A minibinder for an AlpA family transcriptional regulator

The site on this AlpA family transcriptional regulator, from Candidatus Contendobacter odensis, is rich in arginine. Each arginine ends in a positive charge but also offers a carbon stem and a flat face, and nonpolar side chains lie in between. A binder has to cover this mixed surface while compensating the charges for the water they lose.

Target sequence: MTDRFIRLRELPSITGISARSVAYLRDRGDFPEPRRLTAKSVGFLESEIMMWMQNRPIAQPDGRSCIRATGETWRGQEAEVAT

Starting binder, 94 residues: SAARRAFLRRLARRNPAHARLVERAHARMARELRRGSPPEAVLRRLREAIARVPPGQRREFADDLYDVIVQSDDFDDDYIIDALGDEFVRIVRQ

Computed backbone of the complex, before any changes:
Amino acid sequence: MTDRFIRLRELPSITGISARSVAYLRDRGDFPEPRRLTAKSVGFLESEIMMWMQNRPIAQPDGRSCIRATGETWRGQEAEVAT
Amino acid sequence: SAARRAFLRRLARRNPAHARLVERAHARMARELRRGSPPEAVLRRLREAIARVPPGQRREFADDLYDVIVQSDDFDDDYIIDALGDEFVRIVRQ
């Protein structure tokens, strides 16, 4: 599989999530970092996007509750387990 | 662009006042960019636009405005991803 850069406008068709959702995920550190392509543009490595999709948690029977079961916020990696 | 105009027409059918606010905010921010204004000036226009929206409607307004901006040729990817994306997330978290 050859790698390529994916532009922000392409992400919805590739990942099924909106550019807006990407902004929320990036703010939490839960999305691949883009690479600089030119002085004014960035792109995402396709391989990193595919890895991110592959690593999404499997949805539970009540898919909305699985996020709440793992924690109170989308703090990405659970670097510390308190309980 | 044609995608941007189609999106705005869809908004206008449901809520003309909302669509006008979104379109006006986008136009003012795009004008700042075309003038070579610093990012702070673009963000100021965003904050001014949000302030005109009732608090209960700000999430929907911000989401629709971001969608228009992403489809606009006036904003490069660095502006969308780094500067404006972060600000839109902050506004929604309020």

All structures and binding effects here come from computation, not measurement. Each trial alters the working design, the best binder so far. Residues belong to the binder unless marked as the target's.

Trial 1 puts lysine in place of Asp86, and predicted engagement with the target intensifies. The starting binder has no reliable placement to compare against, and the new lysine, in helix 5, makes no lasting contact, so the contacts leave the gain unexplained. The swap is kept.

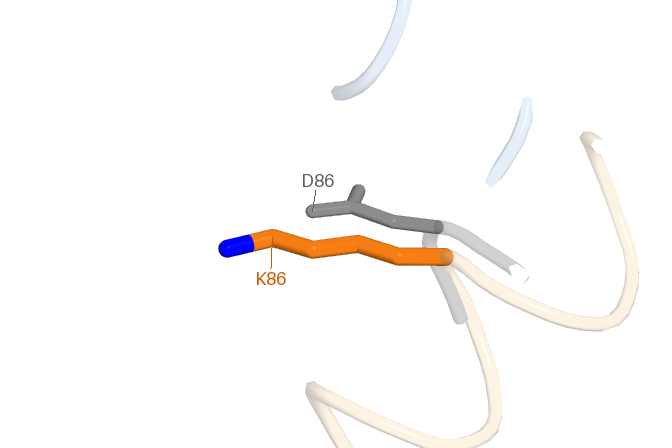
Lysine (orange) in place of Asp86 (gray), with no target residue (blue in other close-ups) near enough to draw. Here and below, any dashes link polar atoms that lie close in one sampled model; only those that persist from model to model count as bonds in the text.

Trial 2 has leucine in place of Met29 and glutamate in place of Asp67, and the target is predicted to be engaged better. Position 29, in helix 2, has no stable contact either way. In helix 4, Asp67 only grazes the target, whereas Glu67 rests against target Ser18 and Ala19, hydrogen bonds to the backbone of target Ala19 and Arg20, and forms a salt bridge with that arginine. The extra methylene plausibly brings the carboxylate within reach, though neither swap is tested alone. Both carry forward.

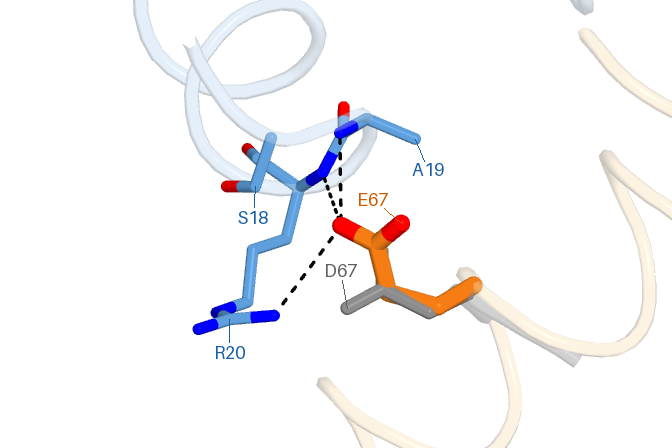
Glutamate in place of Asp67, beside target Ser18, Ala19 and Arg20.

In trial 3, given alanine in place of Asp76 and glutamate in place of Tyr79, modelled binding drops sharply. Loop position 76 makes only glancing contacts in either form. Tyr79, in helix 5, lies against target Arg36, Ala39, Lys40 and Val42, while glutamate offers just a salt bridge to that arginine. A charge pair seems a poor trade for the ring's broad packing, and the swaps are dropped.

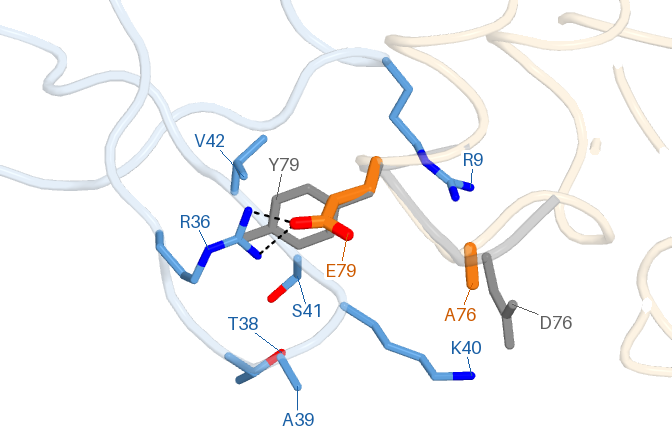
Alanine in place of Asp76 and glutamate in place of Tyr79, near target Arg9, Arg36, Lys40 and Val42.

With proline in place of Tyr79 and glutamate in place of Asp82 in trial 4, predicted binding falls steeply. The ring's packing and the salt bridge from Asp82 to target Arg26 give way to a complex that cannot be modelled reliably. Proline removes the aromatic surface and constrains the backbone, either of which could contribute. Neither swap stays.

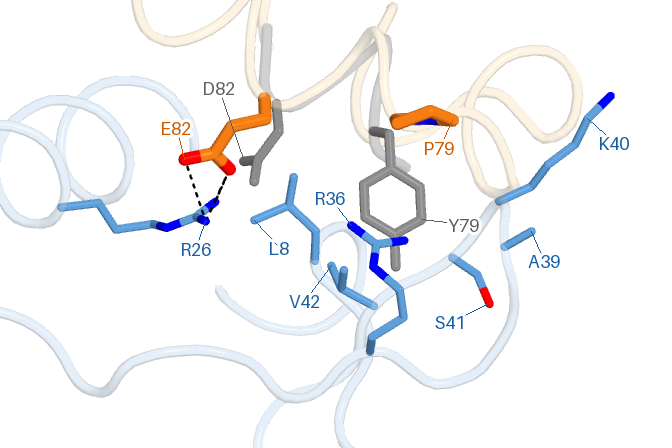
Proline in place of Tyr79 and glutamate in place of Asp82, near target Arg26, Arg36 and Val42.

Trial 5, isoleucine in place of Glu67 and threonine in place of Tyr79, is flagged for a large predicted loss of affinity. No dependable bound arrangement emerges. Isoleucine cannot supply glutamate's hydrogen bonds or charge, and threonine is much smaller than tyrosine, so two patches probably suffer at once. The working design stands.

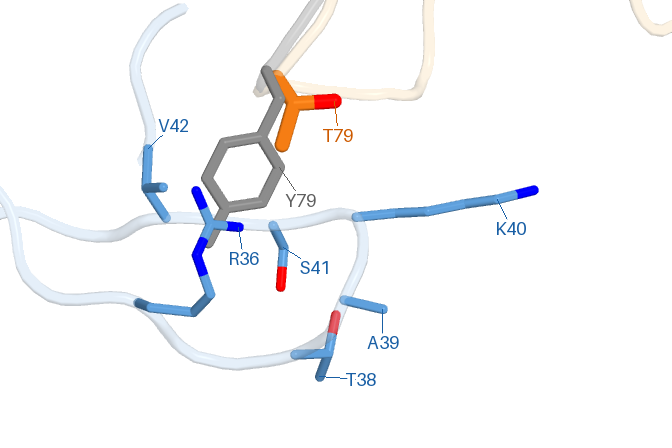
Threonine in place of Tyr79, near target Arg36, Lys40 and Val42.

Under trial 6, alanine in place of Glu60, the interface is expected to become neither stronger nor weaker. Neither side chain holds the target from this helix 4 position. Elsewhere, Glu67 gains a hydrogen bond to target Ser18 and the Val70 backbone gains one to target Arg9, while Asp73 loses its salt bridge to that arginine. These shifts may cancel, and the swap is not adopted.

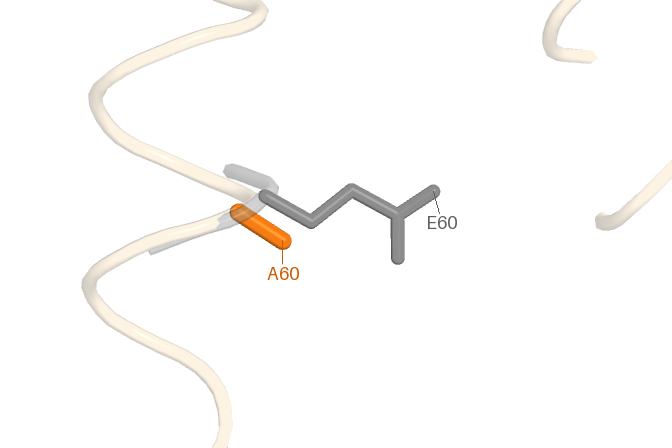
Alanine in place of Glu60, with no target residue near enough to draw.

Trial 7 puts tryptophan in place of Val70 and glutamate in place of Gln71, and predicted engagement fades badly. Val70, in helix 4, sits against target Arg9 and Ala19, and tryptophan also reaches target Leu8 and Pro12; position 71 stays marginal. However, Glu67 loses its hydrogen bonds to the target backbone. The bulky ring may push the helix off that spot, adding contacts at the expense of better ones. Both swaps are discarded.

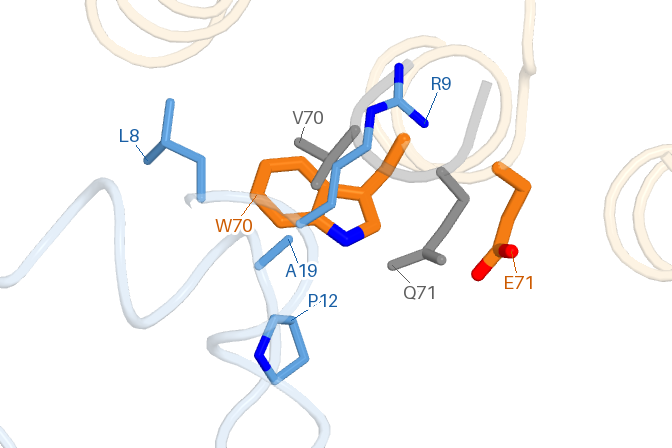
Tryptophan in place of Val70 and glutamate in place of Gln71, with target Leu8, Arg9, Pro12 and Ala19.

Trial 8 has glycine in place of Ala12, alanine in place of Asp73 and glutamate in place of Asp77, and the target is predicted to be engaged better. Position 12, in helix 1, makes no lasting contact. In the loop, position 73 trades a salt bridge with target Arg9 for a backbone hydrogen bond, and position 77 loosens against target Lys40. Phe75 gains packing and a backbone hydrogen bond with target Arg7, and Asp63 meets target Tyr24, although Asp78 loses a backbone bond to target Lys40 and Tyr79 leaves target Ala39. The loop may settle more favorably, but no single swap can be credited. All three join the working design.

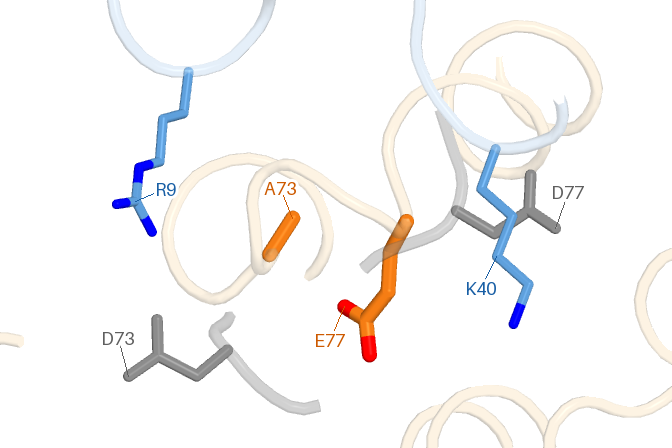
Alanine in place of Asp73 and glutamate in place of Asp77, with target Arg9 and Lys40.

In trial 9, given glutamine in place of Asp64, computed binding drops. The aspartate, in helix 4, brushes target Arg20, whereas glutamine finds no stable partner. Val70 gains contact with target Leu8, but Asp63 slips off target Tyr24. Even a lightly touching acid probably helps by attracting the arginine, and Asp64 is retained.

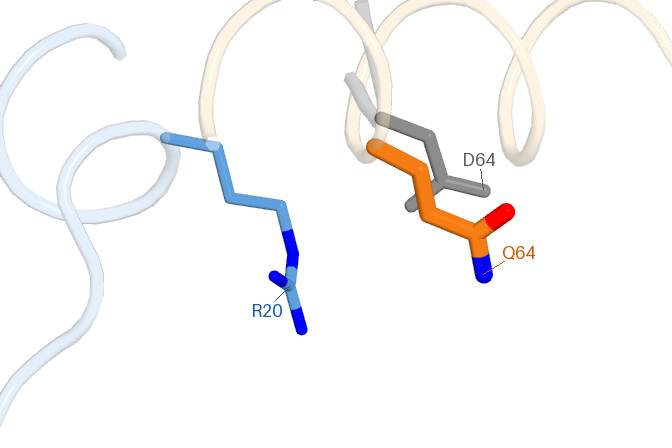
Glutamine in place of Asp64, near target Arg20.

With glycine in place of Asp78 and aspartate in place of Tyr79 in trial 10, predicted binding falls heavily. Asp78, in helix 5, pairs with target Arg7, fits against target Leu8, Ser41 and Val42, and hydrogen bonds to that valine's backbone. Glycine manages only a backbone bond to target Lys40, and Asp79 only a salt bridge to target Arg36. Asp76 takes over target Arg7, apparently without making up for the lost packing. The pair is rejected.

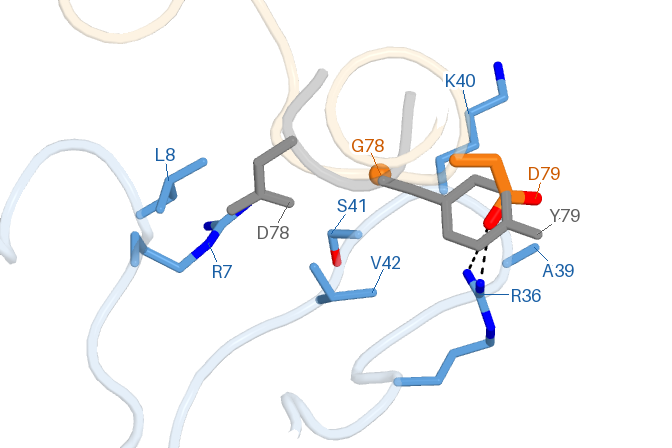
Glycine in place of Asp78 and aspartate in place of Tyr79, near target Arg7, Arg36, Lys40 and Val42.

Trial 11, methionine in place of Tyr79 and glutamate in place of Asp82, is flagged for a large computed loss of affinity. Methionine still meets target Arg36 and Lys40 but misses target Ser41 and Val42. Glu82 preserves the bridge to target Arg26 while shifting from target Val42 to Leu8. A flexible chain may cover this strand surface less well than a flat ring, though the longer acid could share the blame. Neither is kept.

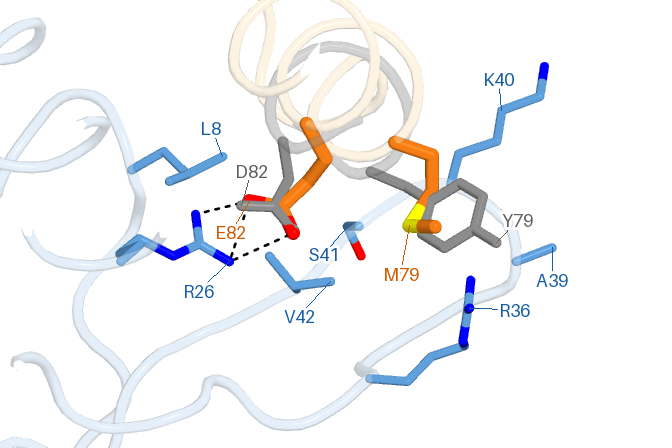
Methionine in place of Tyr79 and glutamate in place of Asp82, near target Leu8, Arg26, Arg36 and Val42.

Under trial 12, glutamine in place of Glu77 and glycine in place of Tyr79, the interface is expected to become much weaker. Position 77 skims target Lys40 as before. Gly79 keeps the backbone hydrogen bond to that lysine but loses all packing, suggesting that the bond alone is insufficient. Val92 also leaves target Tyr24. The working design is unchanged.

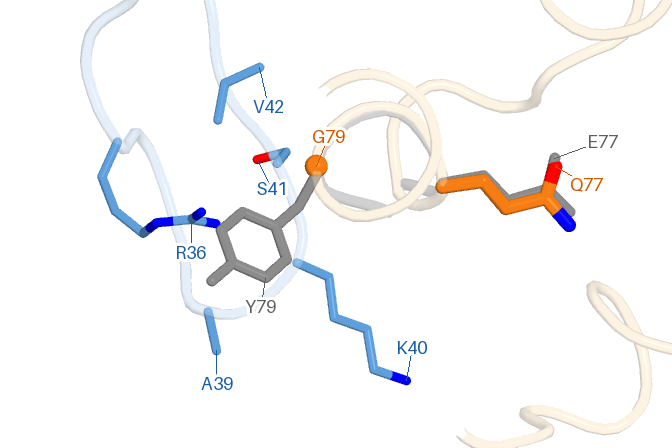
Glutamine in place of Glu77 and glycine in place of Tyr79, near target Arg36, Lys40 and Val42.

Trial 13 puts arginine in place of Gln57 and alanine in place of Glu60, and predicted engagement intensifies. Neither helix 4 position holds the target before or after, so contacts do not explain the result. Ala60 alone makes little difference in trial 6, which hints at Arg57 or the combination, although the background differs. Both are kept.

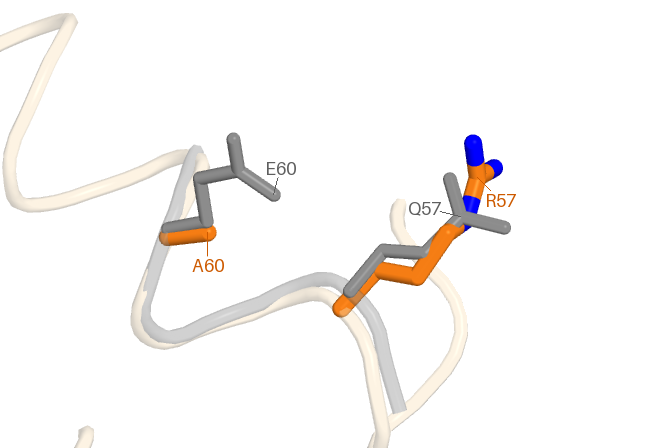
Arginine in place of Gln57 and alanine in place of Glu60, with no target residue near enough to draw.

Trial 14 has tryptophan in place of Tyr79, and the target is predicted to be engaged far worse. Tyrosine fits against target Arg36, Lys40, Ser41 and Val42, but the variant cannot be placed with confidence. This lone swap suggests that being aromatic is not enough: the larger ring may not fit, or the hydroxyl may matter. Tyrosine stays.

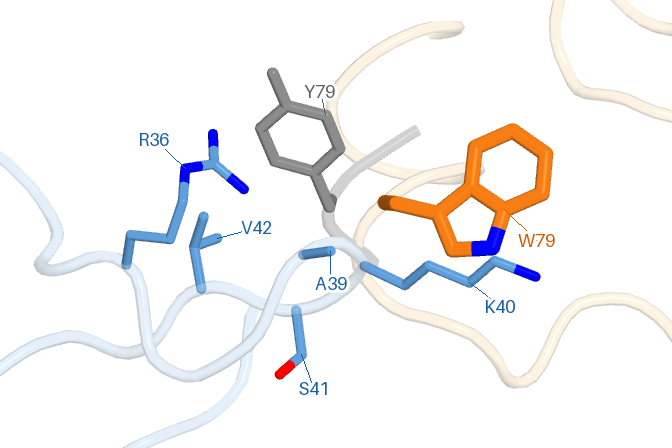
Tryptophan in place of Tyr79, near target Arg36, Lys40, Ser41 and Val42.

In trial 15, given tyrosine in place of both Arg59 and Phe75, modelled binding drops sharply. Arg59, in helix 4, only grazes target Tyr24, while Phe75 lies against target Arg7 and Arg9. The variant has no trustworthy placement. An added hydroxyl may be hard to accommodate at position 75, but that effect is not isolated. Both swaps are set aside.

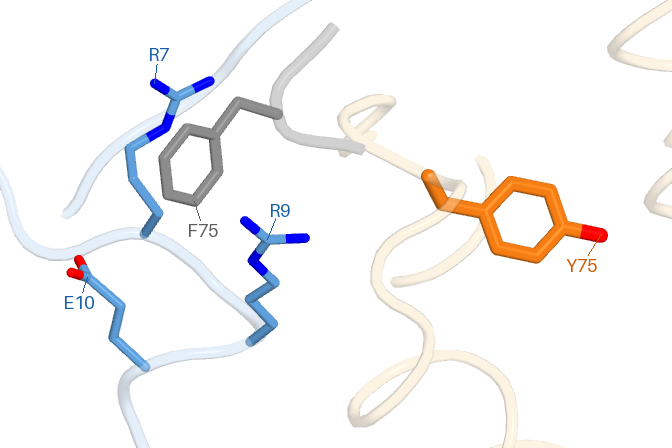
Tyrosine in place of Phe75, overlaid on the earlier design's pose, with target Arg7, Arg9 and Glu10.

With leucine in place of both Tyr66 and Phe75 in trial 16, predicted binding falls steeply. Leu66, in helix 4, still covers target Ala19 and Arg20, though neighboring Glu67 loses its packing. Leu75 gives up the ring's contacts with target Arg7 and Arg9, making just a backbone hydrogen bond to the latter. Flat rings plausibly suit these arginines better than branched chains. Neither leucine is adopted.

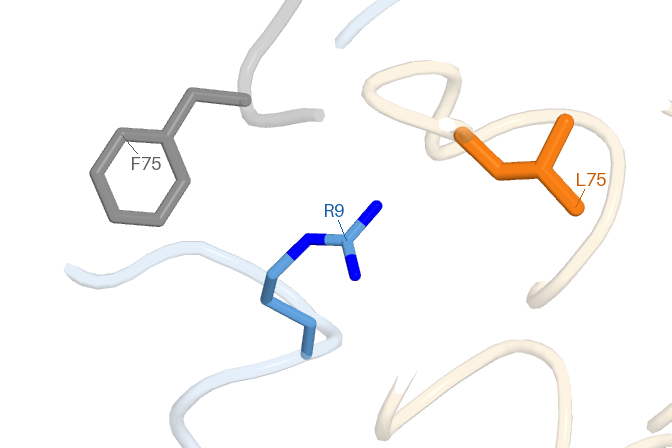
Leucine in place of Phe75, with the old binder overlaid on the new pose, near target Arg9.

Trial 17, glutamate in place of Asp76 and alanine in place of Val89, is flagged for a large predicted loss of affinity. Asp76 hardly reaches target Lys40, whereas Val89, in helix 5, nestles against target Ala23, Tyr24 and Asp27. Alanine may leave a gap there, but without a reliable model of the variant this is conjecture. The swaps are dropped.

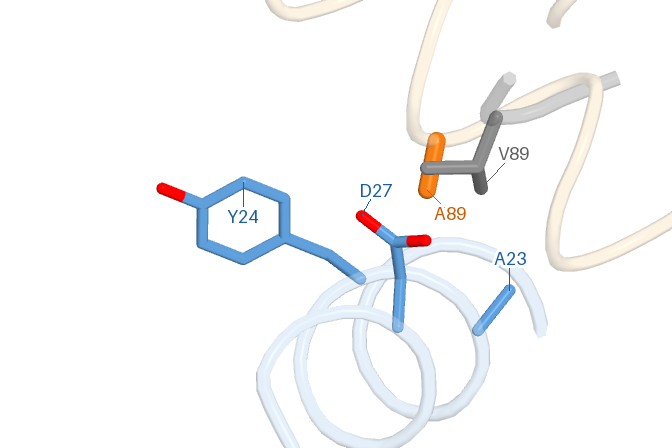
Alanine in place of Val89, with target Ala23, Tyr24 and Asp27.

Under trial 18, asparagine in place of both Ala73 and Asp76 and proline in place of Gly85, the interface is expected to become much weaker. Beforehand, the Ala73 backbone bonds to target Arg9 and Gly85 skims target Ala23; afterwards, no convincing complex is found. Proline may distort helix 5, though the loop swaps could also contribute. None is kept.

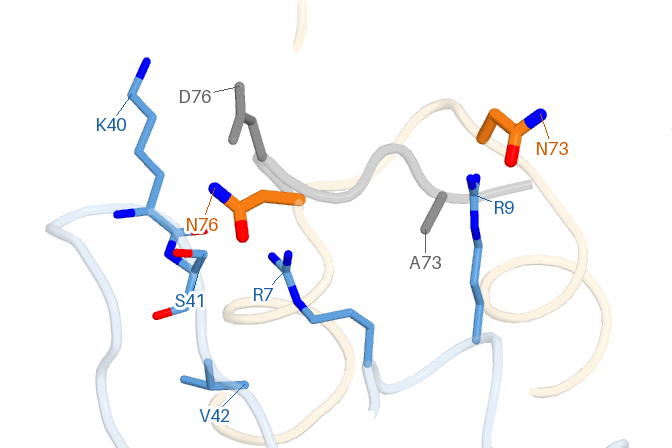
Asparagine in place of Ala73 and Asp76, overlaid on the earlier design's pose, near target Arg7, Arg9 and Lys40.

The best design overall comes from trial 13 and is predicted to bind far better than the start, with a confidently modelled interface. It carries Gly12, Leu29, Arg57, Ala60, Glu67, Ala73, Glu77 and Lys86.

Final sequence: SAARRAFLRRLGRRNPAHARLVERAHARLARELRRGSPPEAVLRRLREAIARVPPGRRRAFADDLYEVIVQSADFDEDYIIDALGKEFVRIVRQ

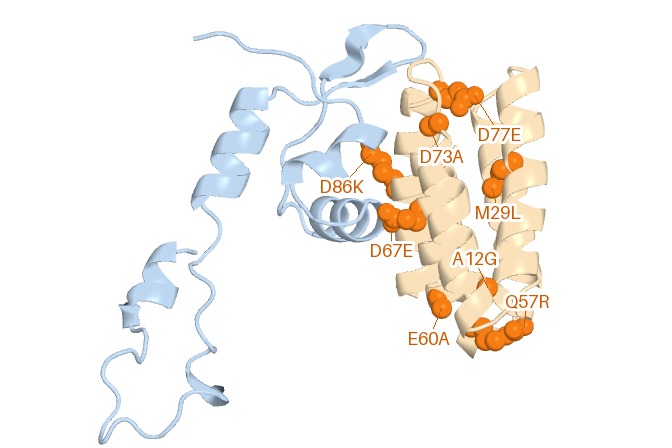
The final complex, with the target pale blue, the binder pale orange and side chains that differ from the start as orange spheres.

The predictions favor a binder that presents well-placed acids from helices 4 and 5: Asp64 and Glu67 to target Arg20, Asp78 to target Arg7, and Asp82 to target Arg26. Glu67 and Asp78 also hydrogen bond to the target's backbone, while Arg93 pairs with target Asp27. Packing comes from tyrosine at 79 against the target's strands, phenylalanine at 75 against target Arg7 and Arg9, Tyr66 and a compact Val70 around target Ala19, and nonpolar Phe88, Val89 and Val92 around target Tyr24.

The predictions disfavor every variant that replaces Tyr79, although only tryptophan is tested alone. Mostly on the evidence of combined swaps, they also argue against trading ring packing for a salt bridge, removing the acids at 64, 67 or 78, enlarging Val70, shrinking Val89 or putting proline in helix 5.